User: The target is the addiction module toxin RelE, from unclassified Xanthomonadales.

Target sequence: MRRLNLSRSAEKSLRRVPQKPQKQLAEKLLQLSIDPRPADSIKLADSDYFRVRVADYRIVYAFSTTTVEVLLVDHRDQVYRRLPR

Starting binder: MDEEIRRILELARLFGPNIQALIAQAFIERIAEEAGGDEELRRRLLREFYEWLADQYKSYKERREEEEQ

Predicted complex (target, then binder):
Amino acid sequence: MRRLNLSRSAEKSLRRVPQKPQKQLAEKLLQLSIDPRPADSIKLADSDYFRVRVADYRIVYAFSTTTVEVLLVDHRDQVYRRLPR
Amino acid sequence: MDEEIRRILELARLFGPNIQALIAQAFIERIAEEAGGDEELRRRLLREFYEWLADQYKSYKERREEEEQ
């Protein structure tokens, strides 16, 4: 299992998540510490970051042979509101 | 209560209200499912998880101390 390192932003976001999706996020983070490239992961263009979805949330992360670095946990509505159209 | 589970939960409480504690609870449930009633396998997996969690706590504590400076 890889060491799981959460950014300060990711930790703050997770503490604000309601209990049910918070458990789902915790289960996904465990999965990433075991296998950082699950079938539902997407590599973000022009970066070393990856994304997975859990309920209405997204986890943005990177990994090495020894660690998973969790950069962001965002709610889907927050991401949608930040994209101008 | 299983001694391995007791040790895991005691260590997880040192993280406080933190995602690492939630991960510990989820992993205990996952280990029981994967062991499928094999008590020797379940205990071995719990000991391996405890070792991982102890390493997580050491890194977590070091990072927090550096950030508090």

All structures and changes in binding here are predictions, not measurements.

What does Gln56Ala, in the binder's third helix, do in round 1?

Expert: Gln56 has no known partners, because the starting binder cannot be placed reliably on the target. The replacement ranks worse, and its placement is uncertain too. The start remains the template, the best design so far.

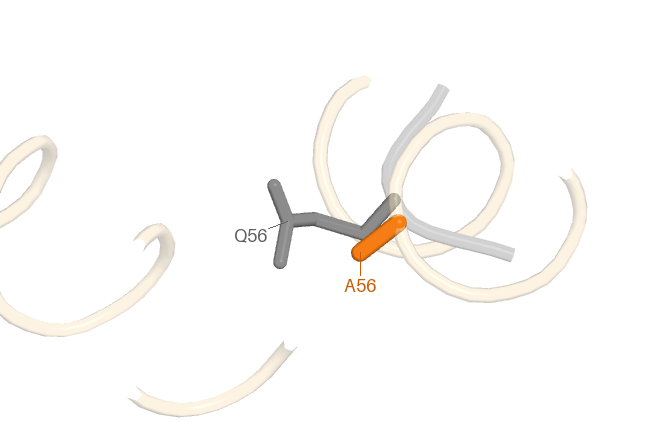
Gln56Ala, with the old side chain gray and the new orange; target residues, blue in close-ups, are too distant to draw here. Here and below, any dashes link polar atoms that lie close in one sampled model; the text counts only contacts that most of the models share.

User: And Ile23Arg, in the second helix?

Expert: Ile23's contacts are likewise unknown. Arginine is predicted to be harmful, with no dependable complex to show why.

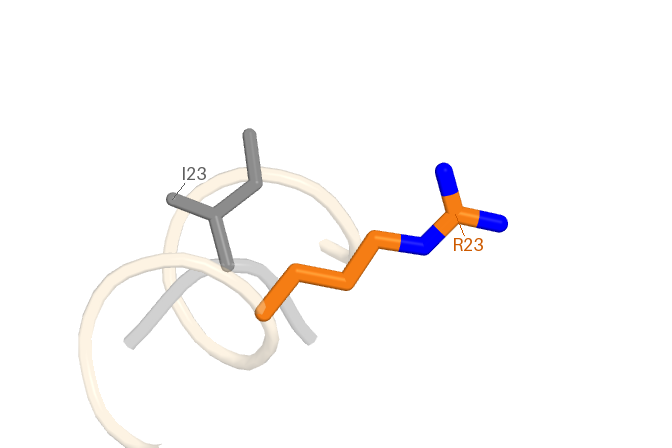
Ile23Arg, with no target residue near enough to draw.

User: Round 3 is Gln56His.

Expert: Exchanging the amide for an imidazole ring comes out behind in the prediction. Neither version has trustworthy contacts.

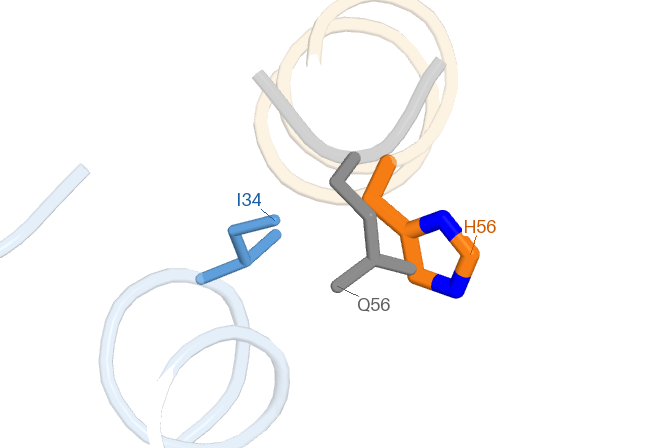
Gln56His, with target Ile34.

User: What about Leu22His, in the second helix?

Expert: Predicted affinity is lower with this more polar side chain, and the binder's position stays unresolved.

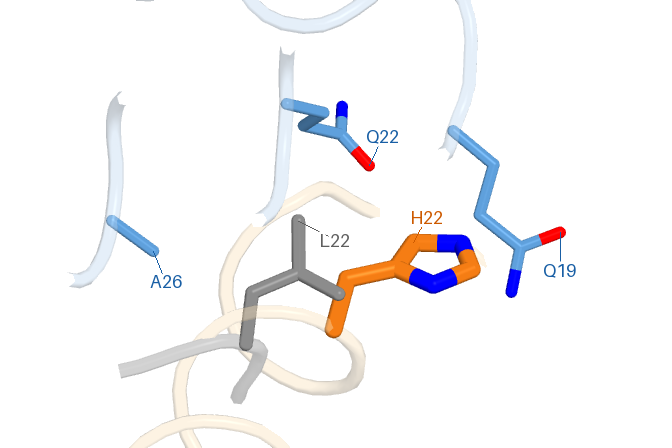
Leu22His, with target Gln19, Gln22 and Ala26.

User: Round 5 combines Glu29Ile+Gln56Tyr+Arg63Pro+Arg64Lys, across the second and third helices.

Expert: The set ranks worse, again without reliable contacts before or after. Proline may disturb the third helix, but its effect is not isolated.

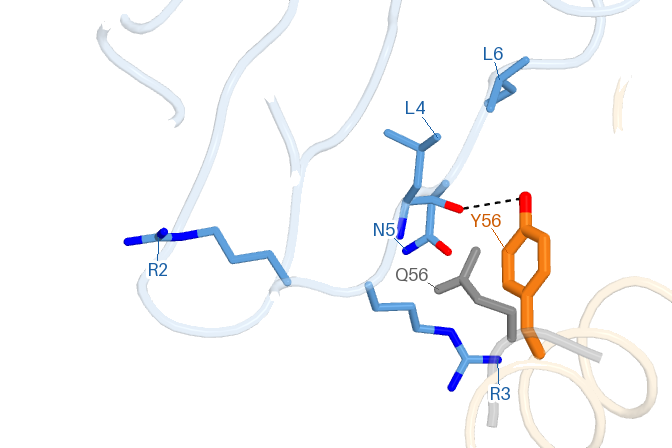
Gln56Tyr, with target Arg2 through Leu6.

User: And Leu22Pro+Phe27Pro+Arg63Leu+Arg64Lys, in the same helices?

Expert: This is predicted to be deleterious. Docking remains uncertain, though two prolines could plausibly break the second helix's backbone hydrogen bonds.

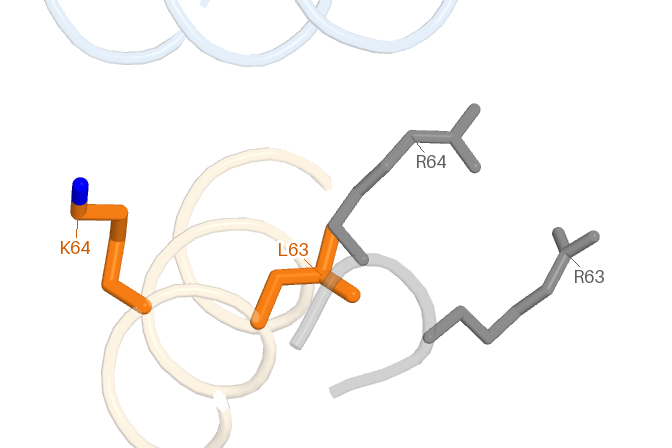
Arg63Leu and Arg64Lys, with no target residue in range.

User: Round 7 is Pro17Val+Ala26Ile+Glu29Gln+Gln56His.

Expert: These span a loop and two helices, and together they come out behind in the prediction. No credible interface explains it.

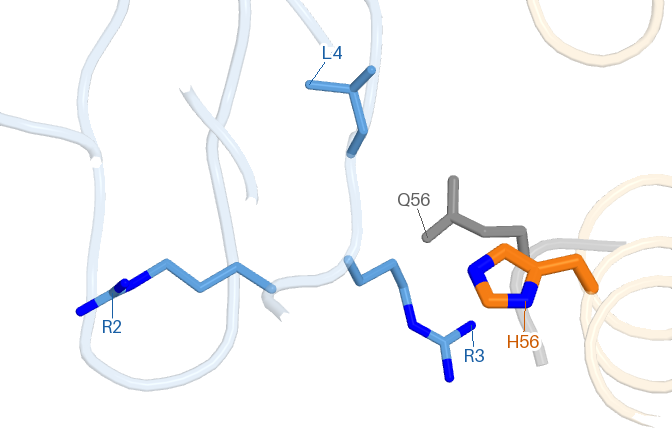
Gln56His, with target Arg2, Arg3 and Leu4.

User: How does Glu29Trp fare?

Expert: Trading this second-helix acid for a bulky aromatic ranks worse, with the binding site still undefined.

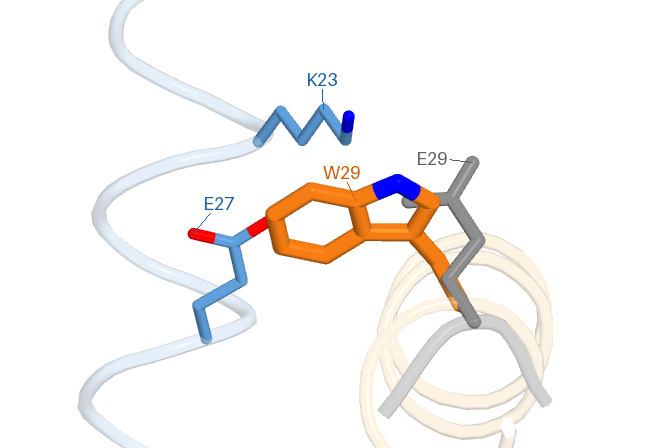
Glu29Trp, with target Lys23 and Glu27.

User: Round 9 is Pro17Phe.

Expert: Pro17 sits in the loop before the second helix, with no established partners. Predicted affinity is far higher, and this becomes the template. The binder now docks convincingly, with Phe17 against target Glu11, Leu14 and Arg15. The ring probably anchors the loop on the leucine and the hydrocarbon stems of the charged residues.

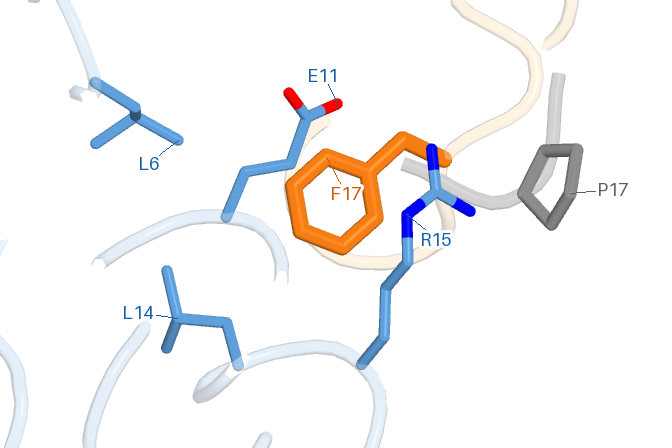
Pro17Phe, with target Leu6, Glu11, Leu14 and Arg15.

User: What if Phe17Asn changes that same residue?

Expert: It ranks far worse. Asn17 only grazes target Glu11, suggesting that a small neutral amide cannot hold this patch. Elsewhere, binder Phe27 gains contact with target Met1 and binder Glu29 leaves the like-charged target Glu27, but Phe17 stays.

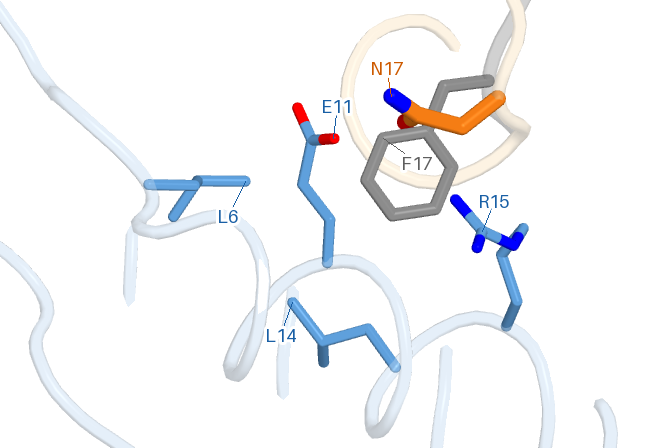
Phe17Asn, with target Leu6, Glu11, Leu14 and Arg15.

User: Round 11 is Phe17Leu+Leu22Ala+Phe49Ile+Arg64Ala.

Expert: In the template, Phe17 covers its patch, Leu22 touches target Gln22, Phe49 touches target Met1, and Arg64 lies near the like-charged target Arg8. The combination is predicted to be very harmful. Reliable docking disappears, perhaps because several packing side chains shrink at once.

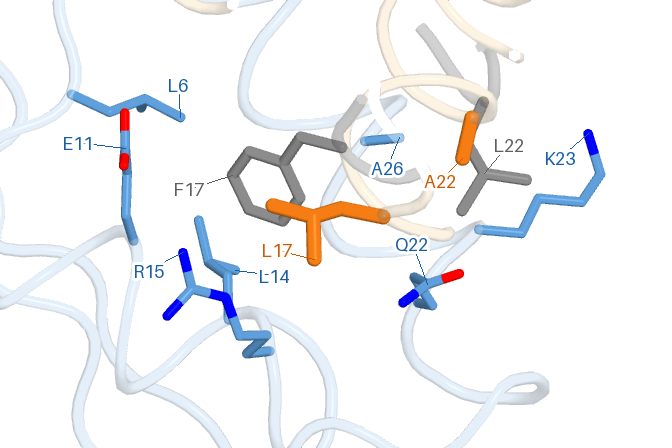
Phe17Leu and Leu22Ala, with target residues including Leu14, Arg15 and Gln22.

User: What does Gln56Asn do?

Expert: Binder Gln56 rests against Arg3 and Leu4 on a target strand, hydrogen bonding to the Leu4 backbone. The replacement is predicted to be beneficial and joins the template. Asn56 keeps that bond and the Arg3 contact but no longer packs against Leu4. The shorter amide may make the same bond with less flexibility to lose.

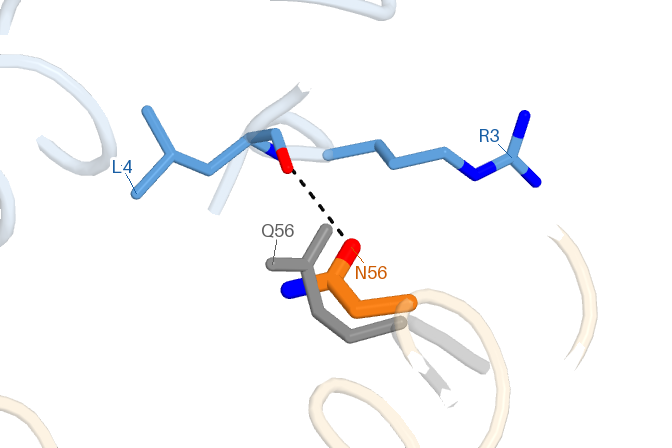
Gln56Asn, with target Arg3 and Leu4.

User: Round 13 is Ile19Val, in the second helix.

Expert: Ile19 nestles among target Leu14, Gln22, Ala26 and Leu29. Valine comes out far behind in the prediction. It reaches only target Leu6 and Leu14, while binder Gly16 loses its backbone hydrogen bond to target Arg15 and binder Arg30 loses target Ile34. Isoleucine's extra carbon probably helps seat the helix on this largely nonpolar surface.

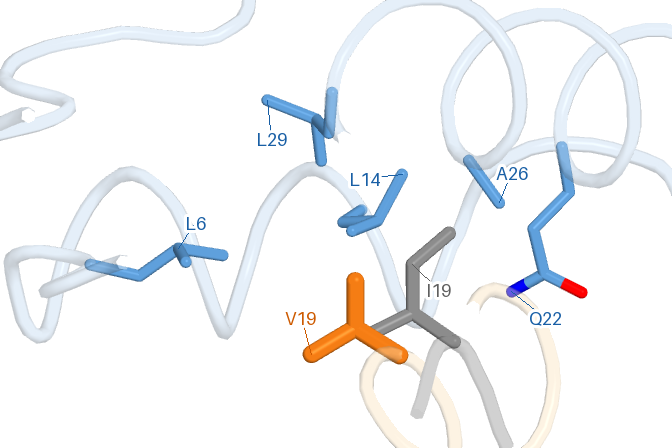
Ile19Val, with target Leu6, Leu14, Gln22, Ala26 and Leu29.

User: And Glu51Pro?

Expert: Binder Glu51, in the third helix, makes no lasting target contact. Predicted affinity is much lower with proline, and the binder can no longer be placed with confidence. Proline likely distorts the helix that lies along the target's strand.

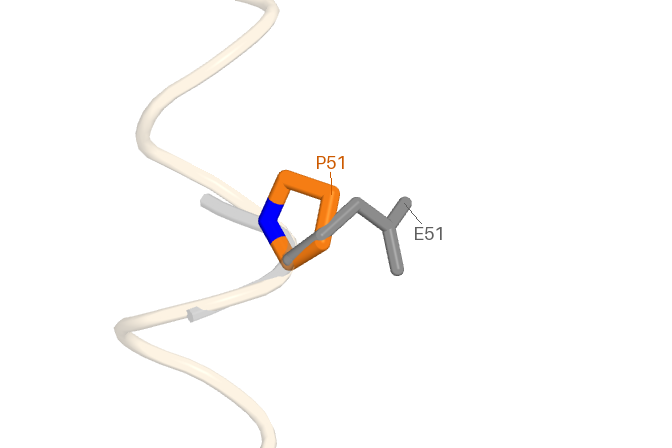
Glu51Pro, with no target residue close enough to show.

User: Round 15 is Ile8Val+Phe17Asp+Asn18Ser+Ile31Ala.

Expert: In the current template, Phe17 touches target Leu6, Glu11, Leu14 and Arg15, and Asn18 hydrogen bonds to target Gln22. Ile8 and Ile31, in the binder's first and second helices, have no steady target partners. The set ranks better and becomes the template.

Asp17 forms a salt bridge with target Arg15, despite the nearby target Glu11, though binder Gly16 loses its bond to that arginine. Ser18 keeps the bond to target Gln22, and Val8 and Ala31 stay off the interface. Charge pairing may stand in for aromatic packing, but no single replacement can be credited.

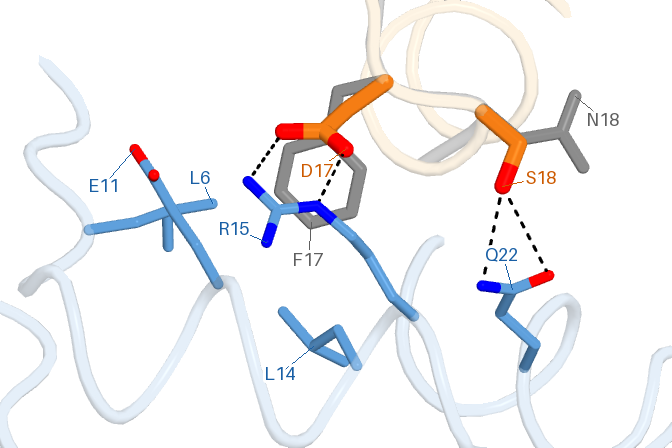
Phe17Asp and Asn18Ser, with target residues including Glu11, Arg15 and Gln22.

User: What about Asp17Ser+Phe27Tyr+Arg30Glu+Arg63Met?

Expert: Beforehand, Asp17 pairs with target Arg15, Phe27 touches target Leu30, Arg30 touches target Ile34, and Arg63 packs and hydrogen bonds with target Asn5. The combination is predicted to be deleterious. Ser17 and Glu30 only brush the target, Met63 keeps the packing without the bond, and Tyr27 still meets target Leu30. The losses seem to outweigh a new hydrogen bond from binder Tyr60 to target Glu11.

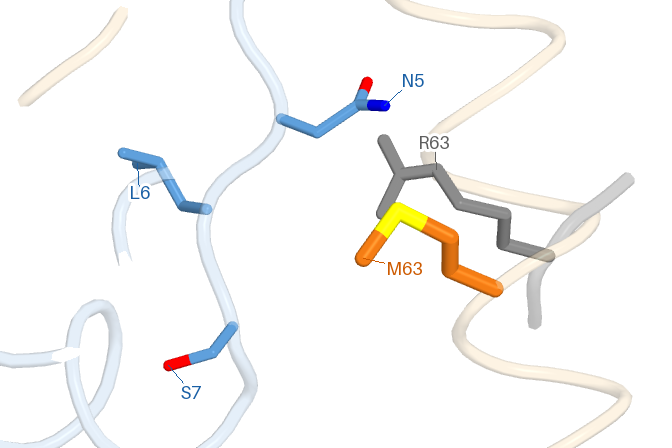
Arg63Met, with target Asn5, Leu6 and Ser7.

User: Round 17 is Asp55Tyr, in the third helix.

Expert: Asp55 forms a salt bridge with target Arg3. Tyrosine ranks far worse. It packs against Arg3 and hydrogen bonds to it, but a neutral ring probably cannot replace the charge pair. Binder Ser59 also loses contact with that arginine, and binder Asp17 loses its bridge to target Arg15.

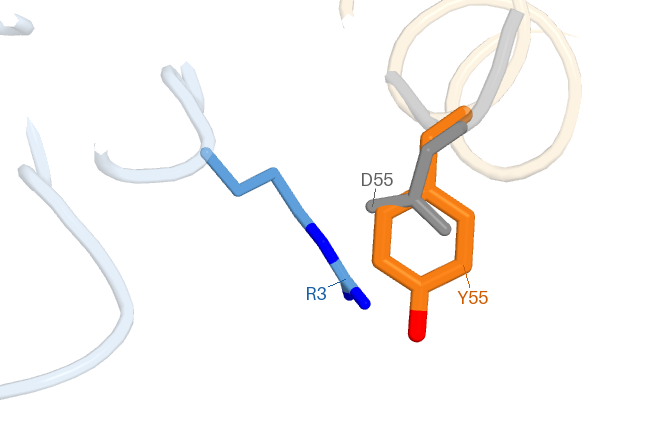
Asp55Tyr, with target Arg3.

User: Which design is best overall?

Expert: The template from round 15, which ranks far better than the start. It carries Ile8Val+Pro17Asp+Asn18Ser+Ile31Ala+Gln56Asn, and its interface is confidently modelled.

Final sequence: MDEEIRRVLELARLFGDSIQALIAQAFIERAAEEAGGDEELRRRLLREFYEWLADNYKSYKERREEEEQ

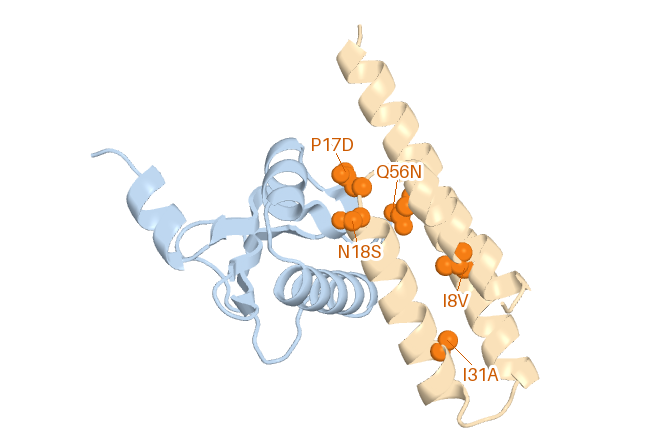
The final complex, with the target pale blue, the binder pale orange and side chains that differ from the start as orange spheres.

User: What does this target want from a binder?

Expert: The predictions favor a nonpolar face on the second helix, with binder Ile19, Ile23 and Phe27 covering target Leu14, Ala26, Leu29 and Leu30. The evidence is clearest for Ile19, where even valine is predicted to be very harmful. Nearby, they favor a residue at binder position 17 that engages target Arg15, through aromatic packing or a negative charge, and a small hydrogen-bonding residue at 18 facing target Gln22.

On the third helix, they favor an acid at 55 for target Arg3 and a short amide at 56 for the target's Leu4 backbone. In the model, binder Phe49 and Trp52 cover the target's N-terminus, Arg63 bonds to target Asn5 and Glu67 pairs with target Arg8, though none of these four is tested alone.

The predictions argue against a small neutral residue at 17, shrinking several packing side chains together, losing the charge at 55, and putting proline within a helix, even away from the interface.